# Side-chain swaps in a nanobody against a plasmid stabilisation system protein

The binder covered a mostly helical surface on a plasmid stabilisation system protein from Pseudomonadota. Small and hydrophobic residues lay there among acidic side chains and arginines, with a strand contributing a leucine.

Target sequence: MIVHLLPEAIVDLENVGDYIALDNPRRAVTFIQELRDKCLSLADMPYAFPIVPRYERFGIRHRIYGNYQIFYRVVESDERIDIVHILHSARNYAAILFP

Starting nanobody (VHH): AVQLQASGGGFVQPGGSLRLSCAASGFDFDLYAMGWFRQAPGKEREFVSAIRASNGITYYADSVKGRFTISRDNSKNTVYLQMNSLRAEDTATYYCARAPWFNGNTEDIYEGFDVWGQGTQVTVSS

All structures and binding changes described here were computed predictions, not experimental observations. Residues are numbered sequentially along each chain, without an antibody numbering scheme.

Initially, the binder's CDR1 lay against target L5, I10 and R36, and CDR2 met I10, E14 and D18. CDR3 covered helical residues from E14 to R36. Each mutant was built on the incumbent, the best design up to that point, and compared with it.

## P100Q/W101T

These swaps changed neighbors in CDR3. P100 had rested on target V29 and Q33, with a backbone hydrogen bond to R36. W101 had hydrogen-bonded to D18 and the E14 backbone while also covering G17, A21, A28, V29 and I32.

With P100Q/W101T, the binder was expected to bind far less tightly, and the starting design stayed. The pose shifted: Q100 touched Q33 and hydrogen-bonded to R36, while T101 reached only V29 and I32. Losing the broad indole ring was a plausible cause, although the pairing left each swap's share unknown.

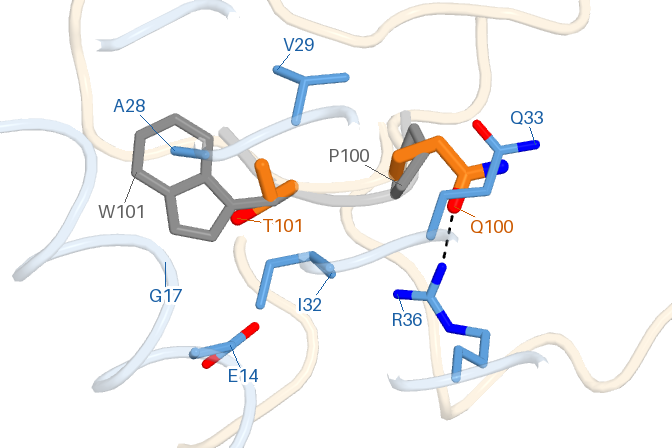
P100Q/W101T near target E14, V29, I32, Q33 and R36, with old side chains gray, new ones orange and target residues blue. Each close-up shows one of several predicted models, with close polar atoms joined by dashes; the text follows the consensus of the predictions, so the two can differ.

## R52K

In CDR2, R52 had lain against target E14 and formed a salt bridge with D18. Carrying R52K, the complex appeared far less stable than the incumbent in the prediction, and the swap was dropped. The mutant could not be placed reliably, so its contacts were unknown. Lysine kept the positive charge, which suggested that arginine's reach or its flat, hydrogen-bonding guanidinium group mattered too.

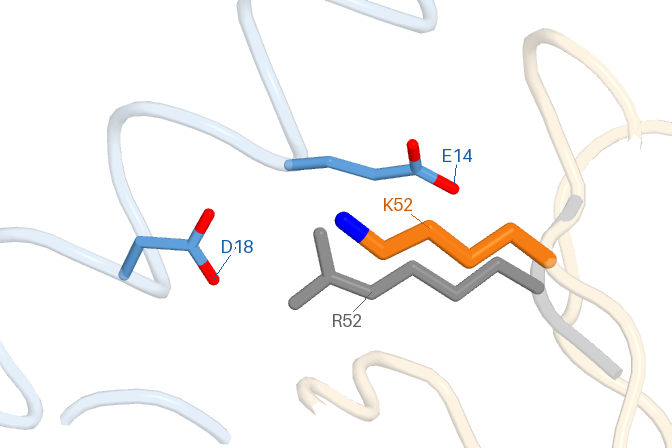
R52K beside target E14 and D18.

## N55S

N55, also in CDR2, had only grazed target E14. Relative to the incumbent, N55S was predicted to favor complex formation, and it was carried forward. S55 hydrogen-bonded to E14 through both backbone and side chain, while binder S54 traded its side-chain bond to E14 for one to the backbone of target P7. The short hydroxyl side chain probably helped this version of the loop settle around the glutamate.

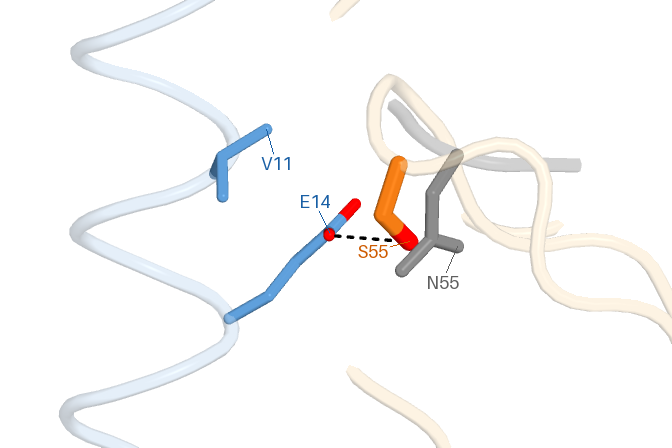
N55S beside target V11 and E14.

## P100W

In the incumbent, P100 had touched target Q33 and made a backbone hydrogen bond to R36. Per the model, P100W probably impaired recognition of the target severely, so proline stayed. W100 leaned on Q33 and R36, but the backbone bond disappeared, as did binder L31's packing against R36. The ring may have been too bulky to fit without disturbing that arginine's surroundings.

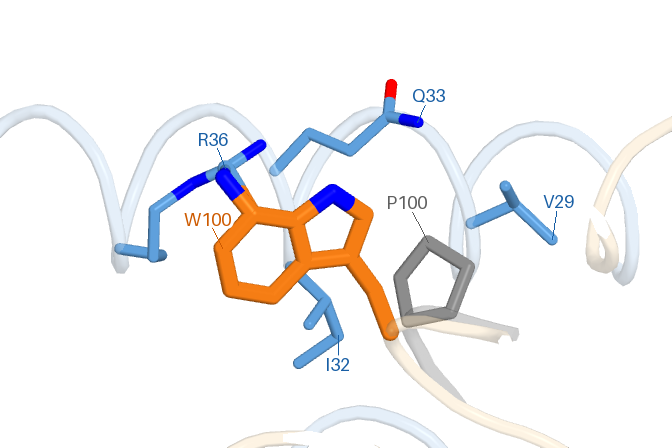
P100W among target V29, I32, Q33 and R36.

## A53D

A53 in CDR2 had hydrogen-bonded to target E14 through its backbone. With A53D in place, predicted binding fell sharply, and alanine was retained. No dependable pose emerged to explain the loss. One reasonable inference was that the added carboxylate repelled E14, the acid around which this loop gathered.

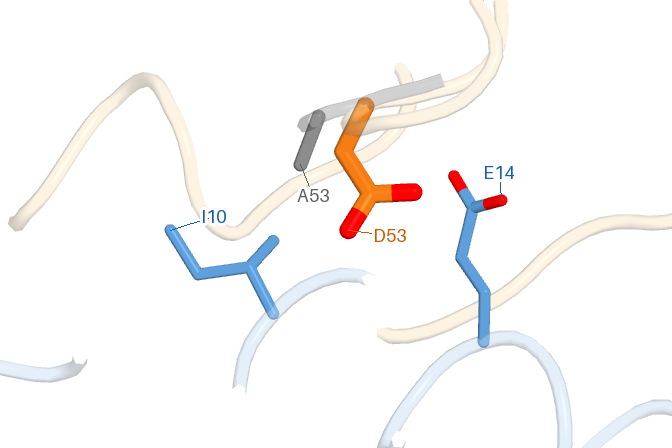
A53D beside target I10 and E14.

## W101N

Binder W101 had spanned the target from E14, G17, D18 and A21 across to A28, V29 and I32. With W101N, the binder was expected to bind much less tightly, and the incumbent stood. The model gave no trustworthy placement for this mutant. Asparagine can form hydrogen bonds, but it presumably could not replace an aromatic ring's coverage of these largely small or nonpolar residues.

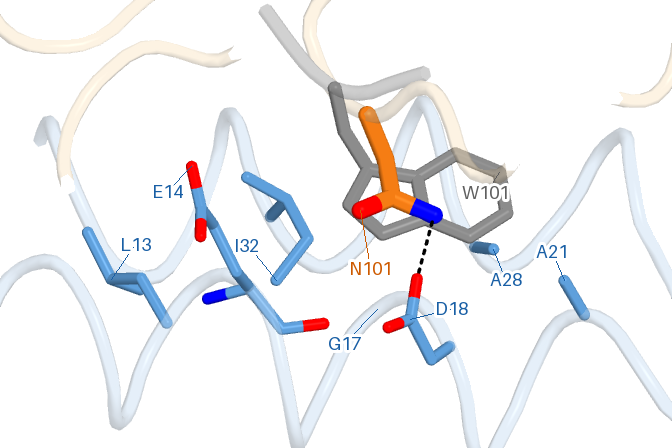
W101N among target E14, G17, D18, A21, A28 and I32.

## P100V

This swap replaced the CDR3 proline that had met target Q33 and bonded to R36 through its backbone. Carrying P100V, the modelled complex appeared more stable than the incumbent, and valine joined S55 in the design. V100 nestled against I32, Q33 and R36. A compact, branched hydrophobic group seemed to fill the available space without the crowding suspected for tryptophan.

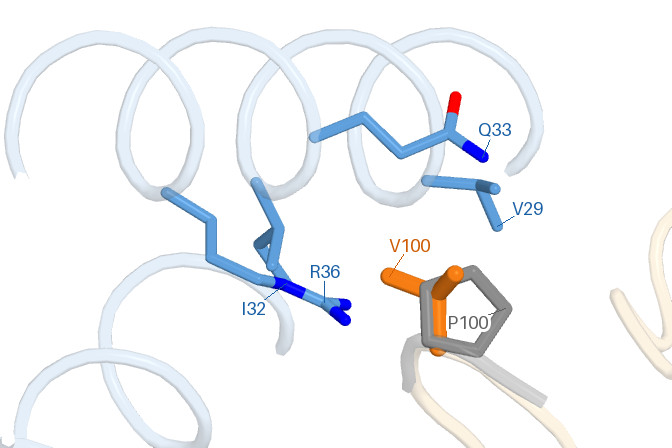
P100V among target V29, I32, Q33 and R36.

## I109V

I109 in CDR3 had made no lasting contact with the target. Relative to the incumbent, I109V seemed to leave predicted complex formation essentially unaffected, and it was not adopted. V109 likewise stayed off the target, although binder V100 picked up a contact with V29. Trimming a carbon away from the interface probably changed too little to matter.

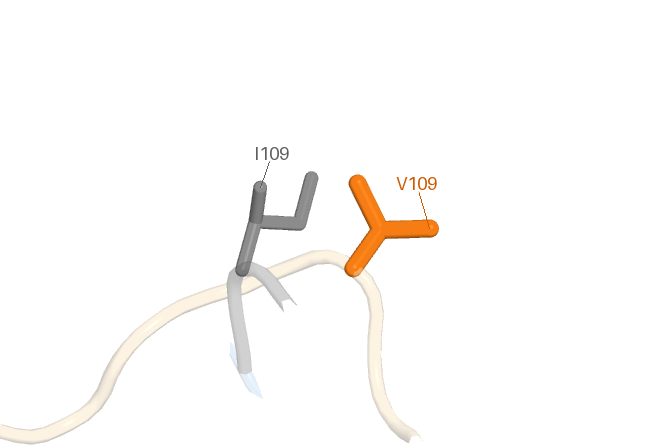
I109V, with the old binder laid onto the new pose and no target residue near enough to draw.

## V100S/I109D

Within CDR3, V100 had touched target I32, Q33 and R36, whereas I109 had no regular partner on the target. Per the model, V100S/I109D probably impaired recognition, and neither swap was kept. S100 hydrogen-bonded to R36 but lost valine's packing, and D109 remained out of contact. Polar bonds may have been a poor exchange for nonpolar contact, though the new charge at 109 could also have contributed.

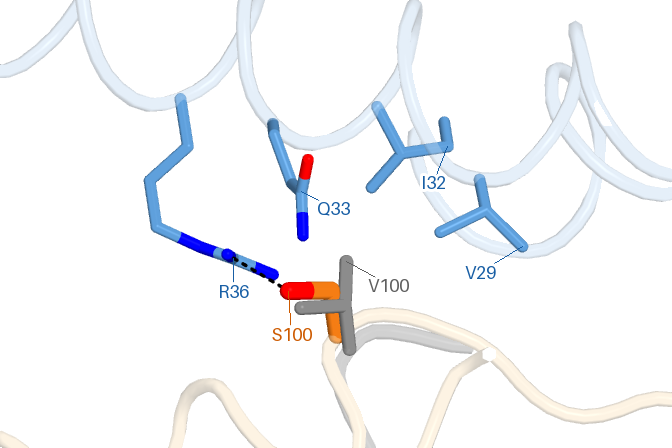
V100S among target V29, I32, Q33 and R36.

## S54G/G112I

S54 in CDR2 had touched target I10 and hydrogen-bonded to the P7 backbone, with its own backbone bonded to E14. G112 in CDR3 had no persistent target contact.

With S54G/G112I in place, computed binding rose, and this mutant became the incumbent. G54 kept only the backbone bond to E14, I112 brushed V29, and binder V100 lost contact with Q33. These contacts did not explain the gain, and neither swap could be credited alone.

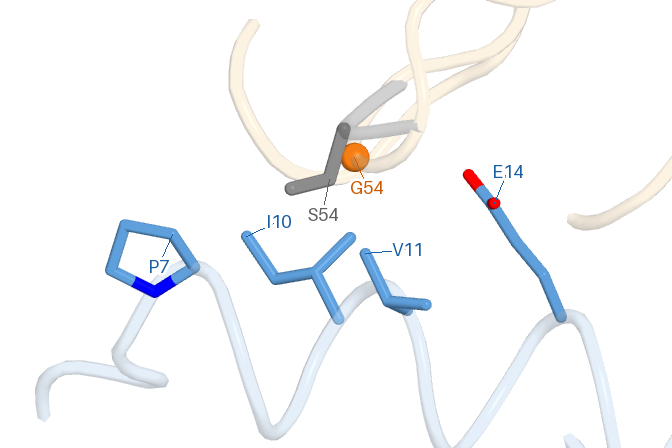
S54G near target P7, I10, V11 and E14.

## R52N

Binder R52 had continued to rest on target E14 and pair with D18. With R52N, the binder was expected to bind far less tightly, so arginine stayed. N52 still touched E14 but made no salt bridge. Binder W101 also lost its hydrogen bond to the E14 backbone, while V100 regained Q33. A short, neutral amide apparently could not serve this acidic patch, and the disturbance seemed to spread to CDR3.

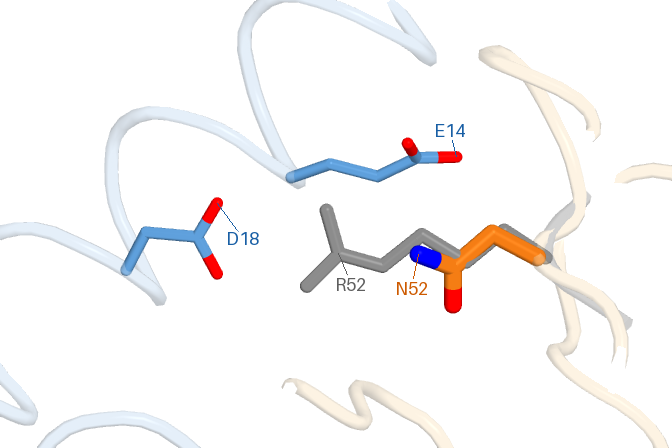
R52N beside target E14 and D18.

## S55N/E111Y

S55 in CDR2 had hydrogen-bonded to target E14 through backbone and side chain, and E111 in CDR3 had formed a salt bridge with R26. Carrying S55N/E111Y, the modelled complex appeared about as stable as the incumbent, which was retained.

N55 kept the backbone bond and touched V11. Y111 lay against R26 and V29, while binder D108 took over the salt bridge to R26 and V100 touched Q33. Since serine had earlier outperformed asparagine at 55, these new contacts may have offset the cost of reverting it.

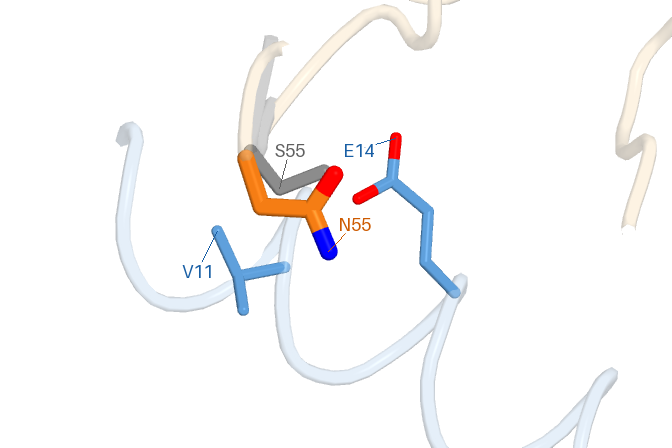
S55N beside target V11 and E14.

## D30S/G54S

D30 in CDR1 had skimmed target I10, and G54 in CDR2 had offered a backbone hydrogen bond to E14. Relative to the incumbent, D30S/G54S was predicted to leave complex formation about the same, and the pair was not taken up.

S30 remained marginal, S54 recovered its contacts with P7 and I10, and binder V100 met Q33 again. Tolerance of serine at 54 hinted that G112I had contributed to the earlier gain, but the accompanying D30S left that uncertain.

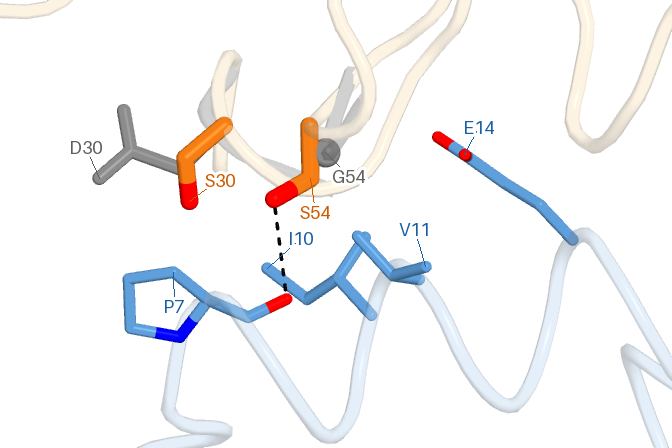
D30S/G54S near target P7, I10, V11 and E14.

## L31I/N103S

L31 in CDR1 had sat against target L5 and I10, with a backbone hydrogen bond to R36. N103 in CDR3 had made only glancing contact with D18 and A21.

Per the model, L31I/N103S probably impaired recognition, and both swaps were discarded. I31 touched I10 and R36 but lost L5 and the backbone bond, while S103 had no consistent contact. Branching closer to the backbone may have suited the site less well than leucine's shape, although N103S could have shared the blame.

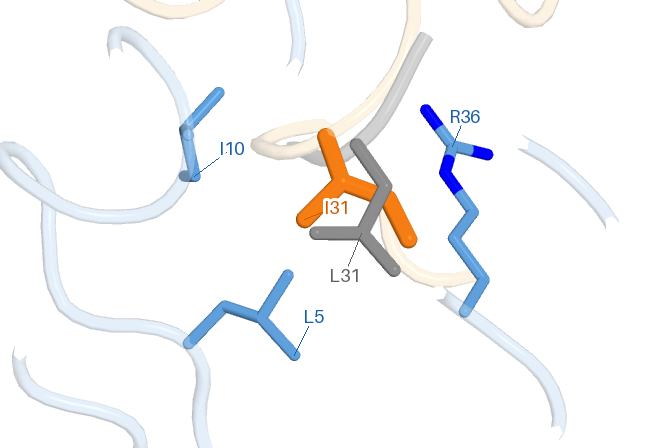
L31I among target L5, I10 and R36.

## R52Y

This swap put an aromatic ring where the binder's arginine had touched target E14 and paired with D18. With R52Y in place, predicted binding fell steeply, and the incumbent stood. Y52 touched E14 without a salt bridge to D18. Binder W101 lost its hydrogen bond to the E14 backbone and its packing against E14 and I32, though V100 gained Q33. Together with the lysine and asparagine mutants, this suggested that the position needed both arginine's charge and its shape.

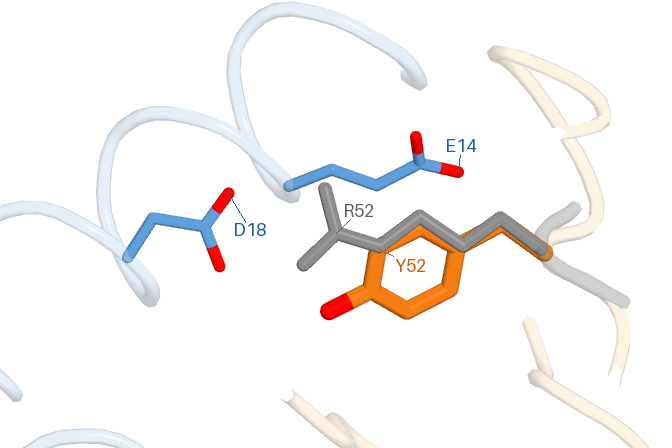
R52Y beside target E14 and D18.

## W101Y

In the incumbent, W101 had covered target E14, G17, D18, A21, A28 and I32, hydrogen-bonding to D18 and the E14 backbone. With W101Y, the binder was expected to bind about as tightly, and tryptophan was kept.

Y101 covered much the same surface, giving up E14 and adding V29. It hydrogen-bonded to the D18 side chain and to the backbones of G17 and D18. Unlike threonine or asparagine, tyrosine offered a broad ring along with a polar group, which probably explained its tolerance.

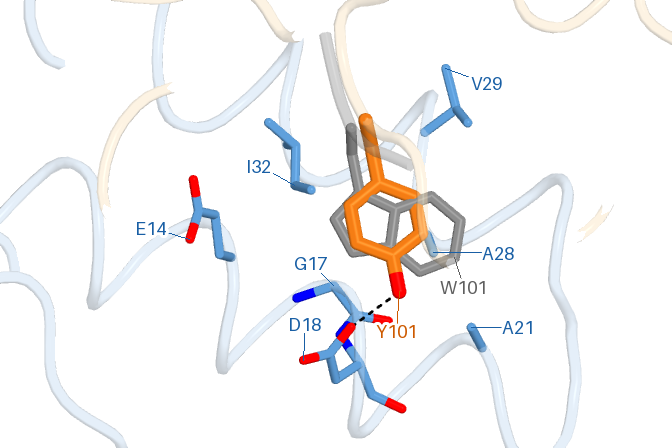
W101Y among target E14, G17, D18, A21, A28, V29 and I32.

## S54G/N55S/P100V/G112I

The best design overall carried these four swaps. It was predicted to bind far better than the start, and its interface was modelled with confidence.

Final sequence: AVQLQASGGGFVQPGGSLRLSCAASGFDFDLYAMGWFRQAPGKEREFVSAIRAGSGITYYADSVKGRFTISRDNSKNTVYLQMNSLRAEDTATYYCARAVWFNGNTEDIYEIFDVWGQGTQVTVSS

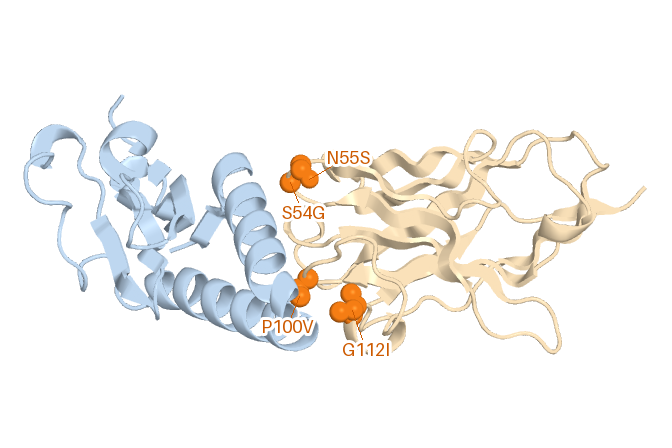
The whole final complex, with the target pale blue, the binder pale orange and side chains that differ from the start as orange spheres.

## What this target wanted from a binder

The predictions favored a large aromatic residue able to hydrogen-bond at binder position 101, either tryptophan or tyrosine, lying over target G17, A21, A28 and I32. They also favored arginine at 52, paired with target D18. Binder residues 53 to 55 did best as small, uncharged residues with their backbones bonded to target E14, and serine at 55 added a side-chain bond.

At binder position 100, compact, hydrophobic valine was the best residue tried. Evidence for leucine at 31 and isoleucine at 112 came only from paired swaps. Target R26 found an acidic partner in either binder E111 or D108, and positions 30 and 109 appeared to tolerate serine and valine respectively.

The predictions argued against replacing binder R52, even with lysine, and against an acid at 53, a small polar residue at 101 or tryptophan's bulk at 100. Polar residues at 100 also looked unpromising, although none was tried alone.